# Reshaping a minibinder interface

The target is a bacterial Activator of Hsp90 ATPase homolog 1-like protein.

Target sequence: MPLKLIENIKLLLSRDELCGEWSSDDWSGFMMIMGSWMRINPDGTGNYRSWGIGDEGCEHYDFTGEFEWERIGKDKISIHEKGADSPEVIQYRLAKVNGRTELTSLQPKMGTIRLEAFWNFAQIMFKQN

Starting binder: QNLTPKDREDSEILIAFMRNQAKRHFTKDKKKQQKNFFKKSREKIAKMGVLSKELDEAFDAFLAIASQ

All structures and shifts in binding described here are computed predictions, untested by experiment.

## Variant 1

Problem: How does the starting binder respond to I13R/K30E?

Solution: It becomes inferior by the score. In helix 2, E30 loses lysine's salt bridge to target E81 and hydrogen bonds to target Y48 and T64. Charge repulsion may contribute, although R13 also alters helix 1, reaching target Q123.

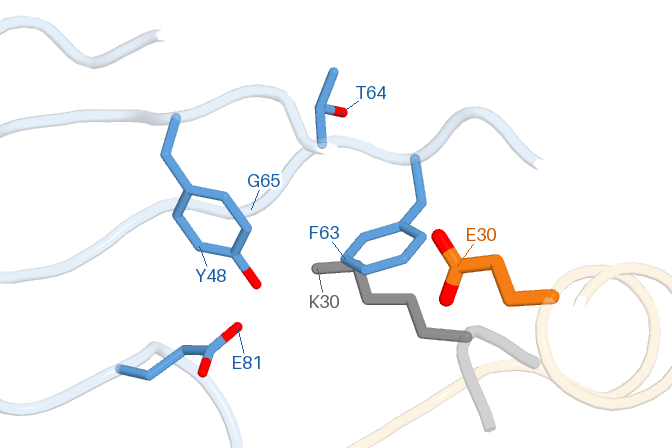
K30E is shown with the old side chain gray, the new one orange, and target residues including Y48 and E81 blue. In every panel, a dashed line is a polar contact in that particular model; the text goes by what most predictions agree on, which may be fewer bonds.

## Variant 2

Problem: What does Q33N/V50I do to the starting binder?

Solution: The score is essentially unchanged. The shorter N33 keeps target Y61 but loses a hydrogen bond to the target D62 backbone. Binder loop residue I50 still meets target F30.

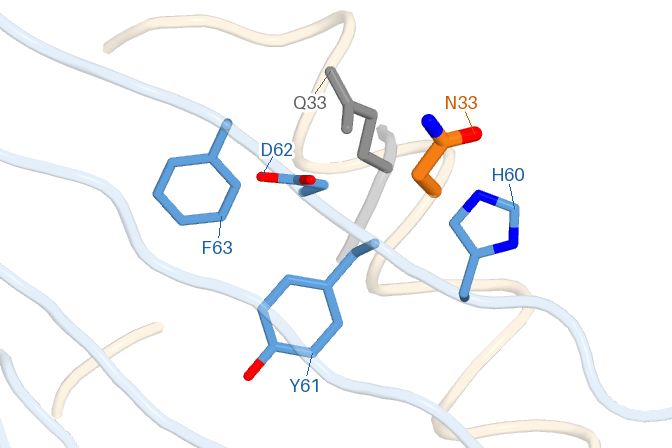
Q33N appears beside target Y61 and D62.

## Variant 3

Problem: How does R24N/F37Q compare with the start?

Solution: By the score, it is inferior. Binder F37 spans target M32, G52, I53, H60 and Y61, whereas glutamine reaches only E59 and Y61. In the binder's loop, N24 forfeits a salt bridge to target E88. Either loss could matter.

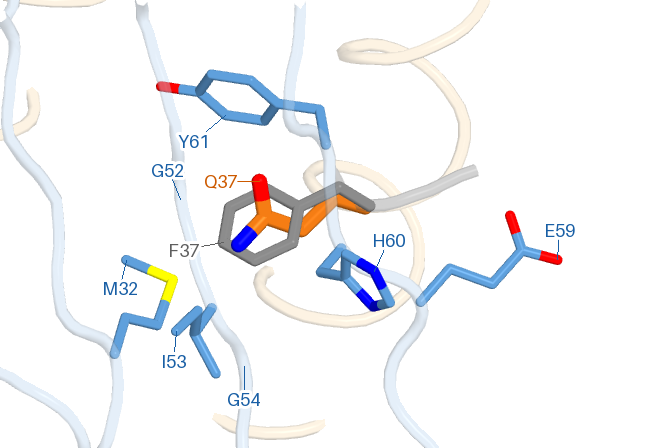
F37Q faces target M32, I53 and Y61.

## Variant 4

Problem: What follows from I13T/S41A/D56N?

Solution: This variant is superior by the score and becomes the best design so far. The smaller T13 and A41 retain target W27 and M32 respectively, while N56 in helix 3 has no lasting contact. Binder D10 gains target G29, but no single substitution can be credited.

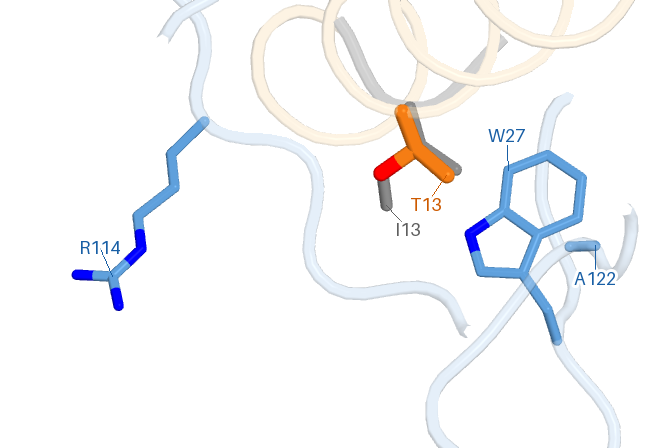
I13T sits near target W27 and A122.

## Variant 5

Problem: How does variant 4 fare with I15Y/K30H/E54N?

Solution: It is far inferior by the score. Previously, binder I15 met target I113, and binder K30 met target F63 and T64. The variant cannot be placed reliably, so its contacts offer no explanation.

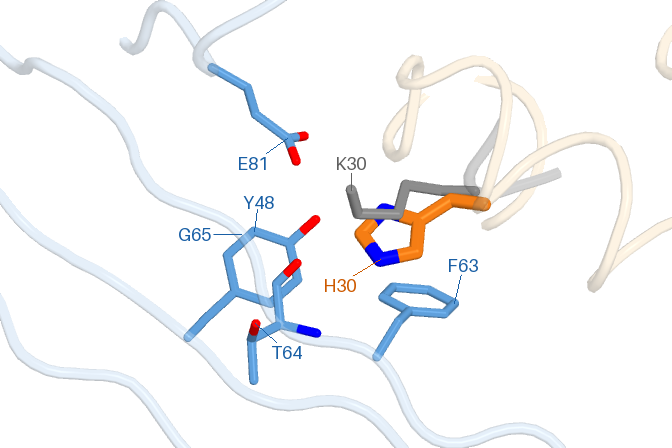
K30H is overlaid on the earlier pose beside target F63 and T64.

## Variant 6

Problem: What happens with R24A/A41E/V50F?

Solution: The score stays about level, and variant 4 stands. A24 gives up the salt bridge to target E88, while E41 and F50 keep target M32 and F30 respectively. That bridge seems dispensable, pointing toward F37Q as the liability in variant 3.

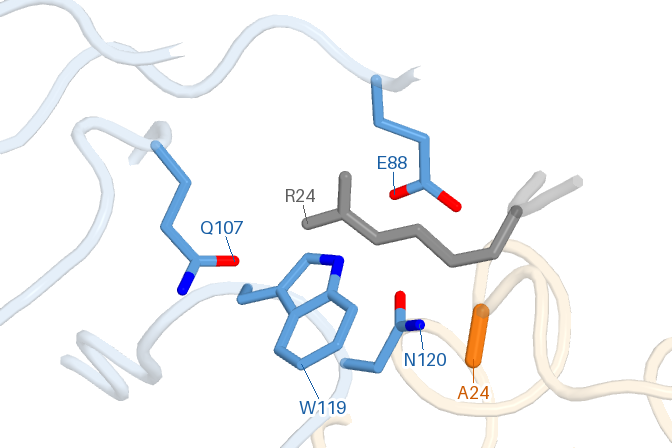
R24A is drawn with target E88, W119 and N120.

## Variant 7

Problem: What is the effect of D10L/E12I/L14E in helix 1?

Solution: The result is far inferior by the score, with no trustworthy placement. Binder L14 had rested against target W27, F30 and M32. A charge probably suits that hydrophobic patch poorly, though the other substitutions may contribute.

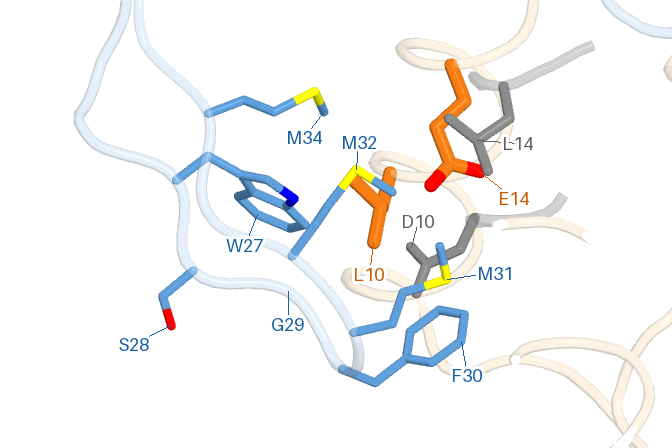
D10L/L14E is shown with target W27, F30 and M32.

## Variant 8

Problem: Does L14F/A16L help or hurt?

Solution: It proves far inferior by the score. Both larger side chains keep their partners, yet binder D10 loses target G29 and binder F26 loses target N120. Crowding might displace helix 1, but the contacts hardly explain so large a drop.

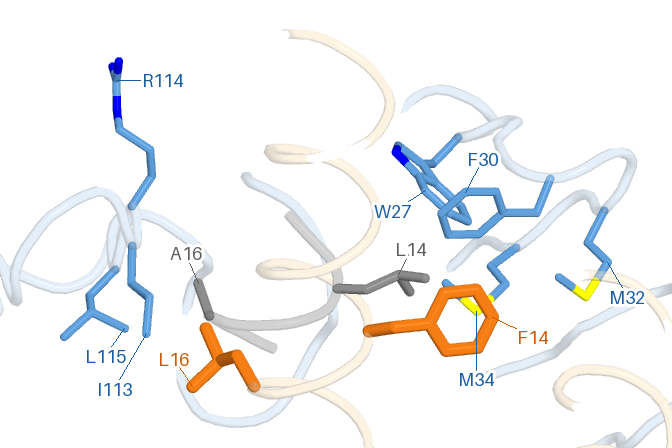
L14F/A16L lies along target W27, F30, M32 and L115.

## Variant 9

Problem: What does Q34L/R42K do in helix 2?

Solution: It is superior by the score, and both substitutions carry forward. L34 meets target Y61 and F63 as glutamine did, plausibly offering those rings a better nonpolar partner. Binder position 42 stays off the interface, making Q34L the likelier, though unproven, cause.

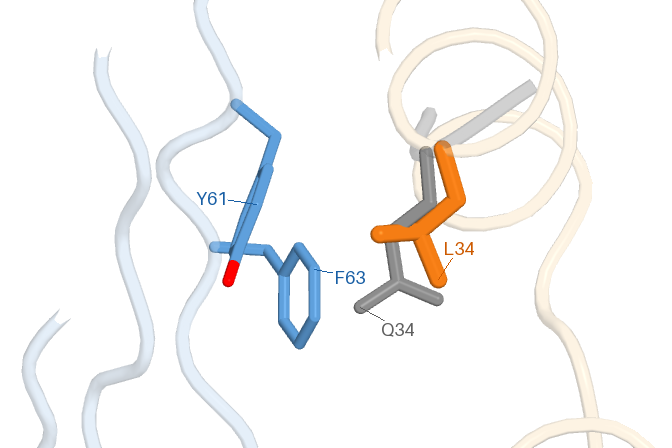
Q34L adjoins target Y61 and F63.

## Variant 10

Problem: How does E12V/I45F/E54M compare with variant 9?

Solution: The score rates it inferior. V12 adds target M110 and F45 adds target M32, but M54 loses target I113, and binder A41 leaves target M32. The new ring may simply displace existing packing.

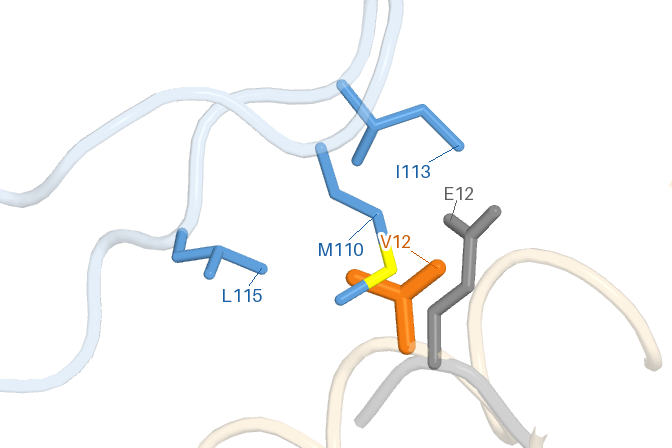
E12V appears with target M110, I113 and L115.

## Variant 11

Problem: What comes of T27S/K30V?

Solution: Superior by the score, this becomes the best design so far. V30 keeps target F63, and S27 has no persistent partner. Binder F26 joins in against target F63, while binder R24 loses target E88 and hydrogen-bonds to target Y48. Compact, nonpolar valine may suit this aromatic surface better than lysine, glutamate or histidine, though it is not tested alone.

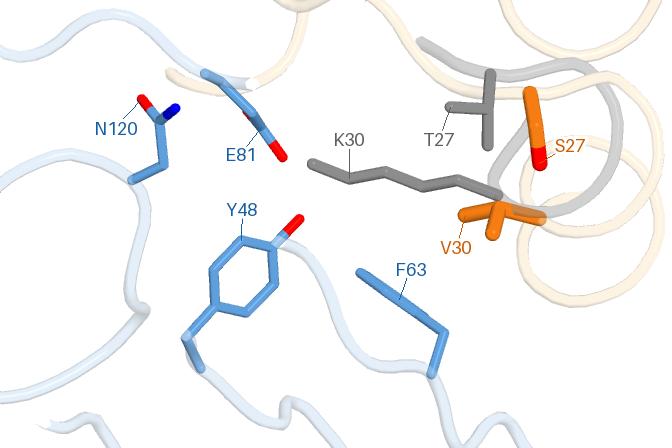
T27S/K30V is shown near target Y48, F63 and E81.

## Variant 12

Problem: How does variant 11 respond to D10S/R24P?

Solution: Its score hardly moves, so neither substitution is kept. S10 retains target W27 and F30. P24 loses arginine's contacts, but neighboring binder K23 engages target E88 and N120, perhaps compensating.

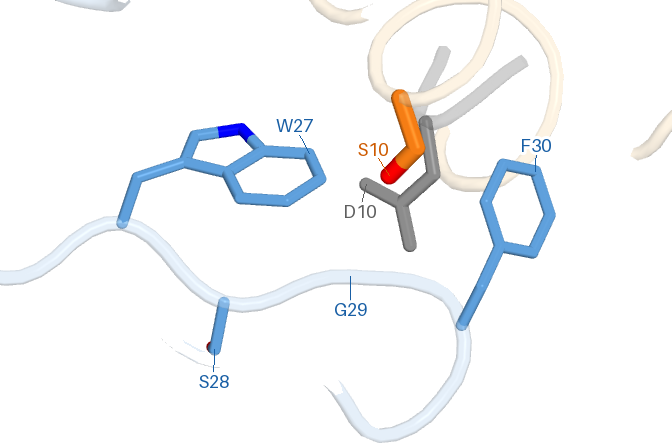
D10S lies beside target W27 and F30.

## Variant 13

Problem: What about K6R/I15V?

Solution: The two designs score about the same. R6 loses a hydrogen bond to the target S28 backbone, and the shorter V15 leaves target I113. Neither contact appears essential.

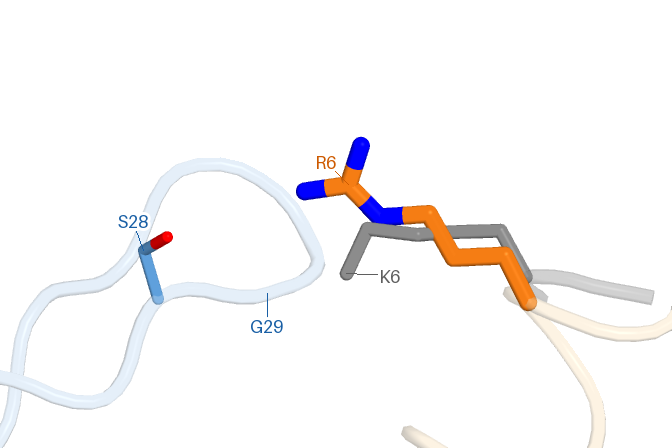
K6R is drawn near target S28 and G29.

## Variant 14

Problem: How does L14H/F17L perform?

Solution: It is inferior by the score. H14 retains target W27, F30 and M32, and L17 adds target M34, but binder Q21 loses its hydrogen bond to target N120. Polar histidine may fit the hydrophobic patch less well than leucine.

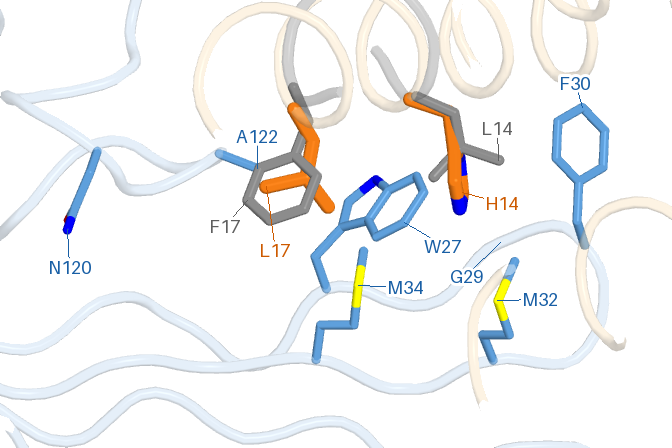
L14H/F17L faces target W27, F30, M34 and A122.

## Variant 15

Problem: Where does D7A/E12M/K40H leave the design?

Solution: It is roughly tied with variant 11, which stands. H40 gains a hydrogen bond to target E59, while A7 only grazes target F30 and M12 leaves target I113. These effects may be small or may cancel.

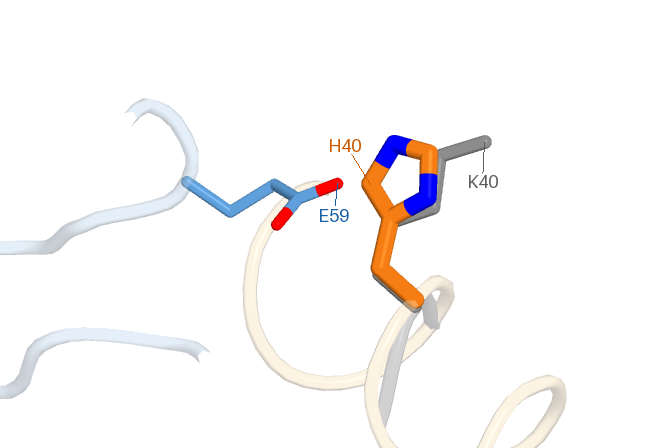
K40H sits opposite target E59.

## Variant 16

Problem: What results from T13Q/F37W?

Solution: The variant is inferior by the score. W37 adds target M34 and G54, and Q13 adds target L115 and a hydrogen bond to target A122. These gains do not explain the decline; the larger side chains may introduce strain.

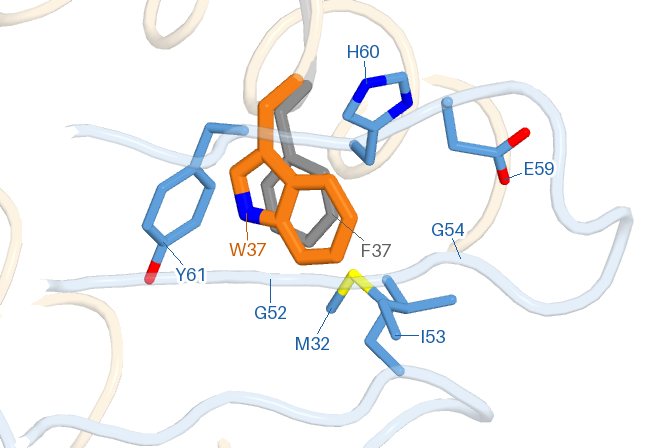
F37W is shown among target M32, I53, H60 and Y61.

## Variant 17

Problem: How does Q33Y/M48Q fare?

Solution: By the score, it is far inferior. Y33 loses the hydrogen bond to target D62 and only brushes target Y61, while Q48 scarcely reaches target F30. Variant 2 tolerates similar losses but keeps packing on target Y61, so tyrosine's bulk or glutamine's polarity may matter more than the bond.

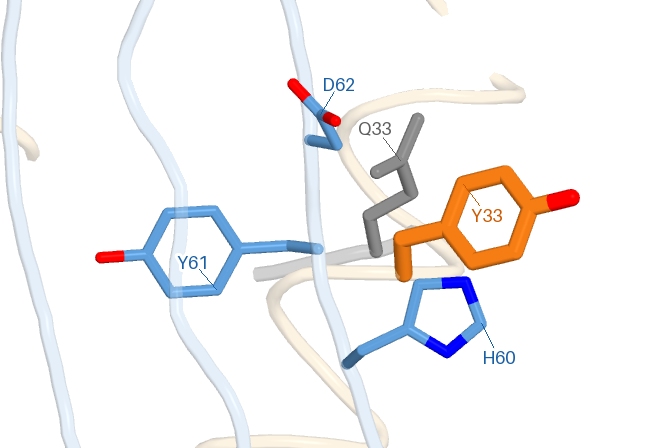
Q33Y appears alongside target H60, Y61 and D62.

## Variant 18

Problem: What is the effect of F26Y/L55R?

Solution: This pair is far inferior by the score. Y26 keeps target F63, and position 55 stays off the interface, while binder F37 and K44 lose target H60 and D55 respectively. Arginine might disturb the binder's own core, or the added hydroxyl might fit poorly.

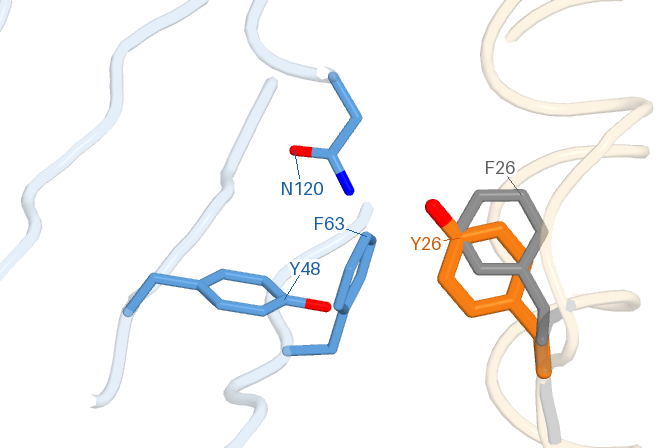
F26Y is drawn with target Y48, F63 and N120.

## Variant 19

Problem: How does R24L/F37Q compare with the best design so far?

Solution: It comes out inferior by the score. L24 trades polar bonds for packing. Q37 hydrogen-bonds to the target Y61 backbone but loses target M32 and G52. Since variants with alanine or proline at binder position 24 hold level, the missing phenyl ring is the likelier cause.

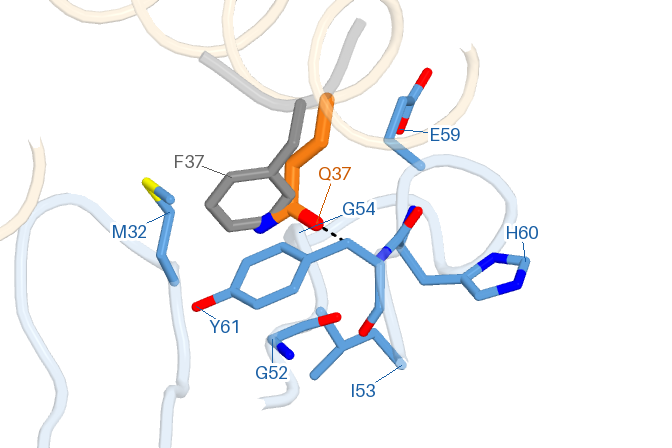
F37Q is pictured with target M32, G52 and Y61.

## What the predictions favor

The overall best is variant 11, carrying I13T/T27S/K30V/Q34L/S41A/R42K/D56N. Its predicted binding is far superior to the starting binder's, and its interface is modelled with confidence.

Final binder: QNLTPKDREDSETLIAFMRNQAKRHFSKDVKKQLKNFFKKAKEKIAKMGVLSKELNEAFDAFLAIASQ

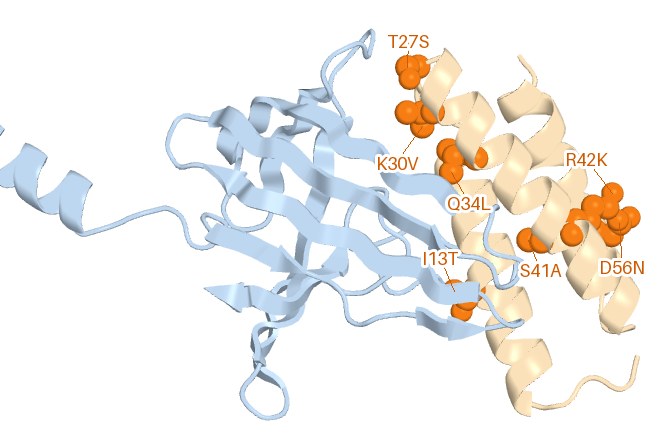
The final complex shows the target in pale blue and the binder in pale orange, with substituted side chains as orange spheres.

The predictions favor closely fitted nonpolar side chains on two target patches. On target W27, F30 and M32, binder L14 appears central, surrounded by small T13 and A41 and hydrophobic I45, M48 and V50. Every variant making position 14 charged, polar or larger is inferior, although each carries other substitutions.

On the target strands bearing I53, Y61 and F63, the predictions prefer phenylalanine at binder position 37, with aliphatic L34 and V30 nearby. They also favor retaining binder F26, an amide side chain at 33, and L55 away from the interface. Polar contacts from binder positions 6 and 24 look replaceable.

The substitutions to avoid, by these predictions, are glutamine or tryptophan at binder position 37, glutamate or histidine at 30, and extra bulk around 14 and 16. Additional contacts alone do not ensure stronger predicted binding.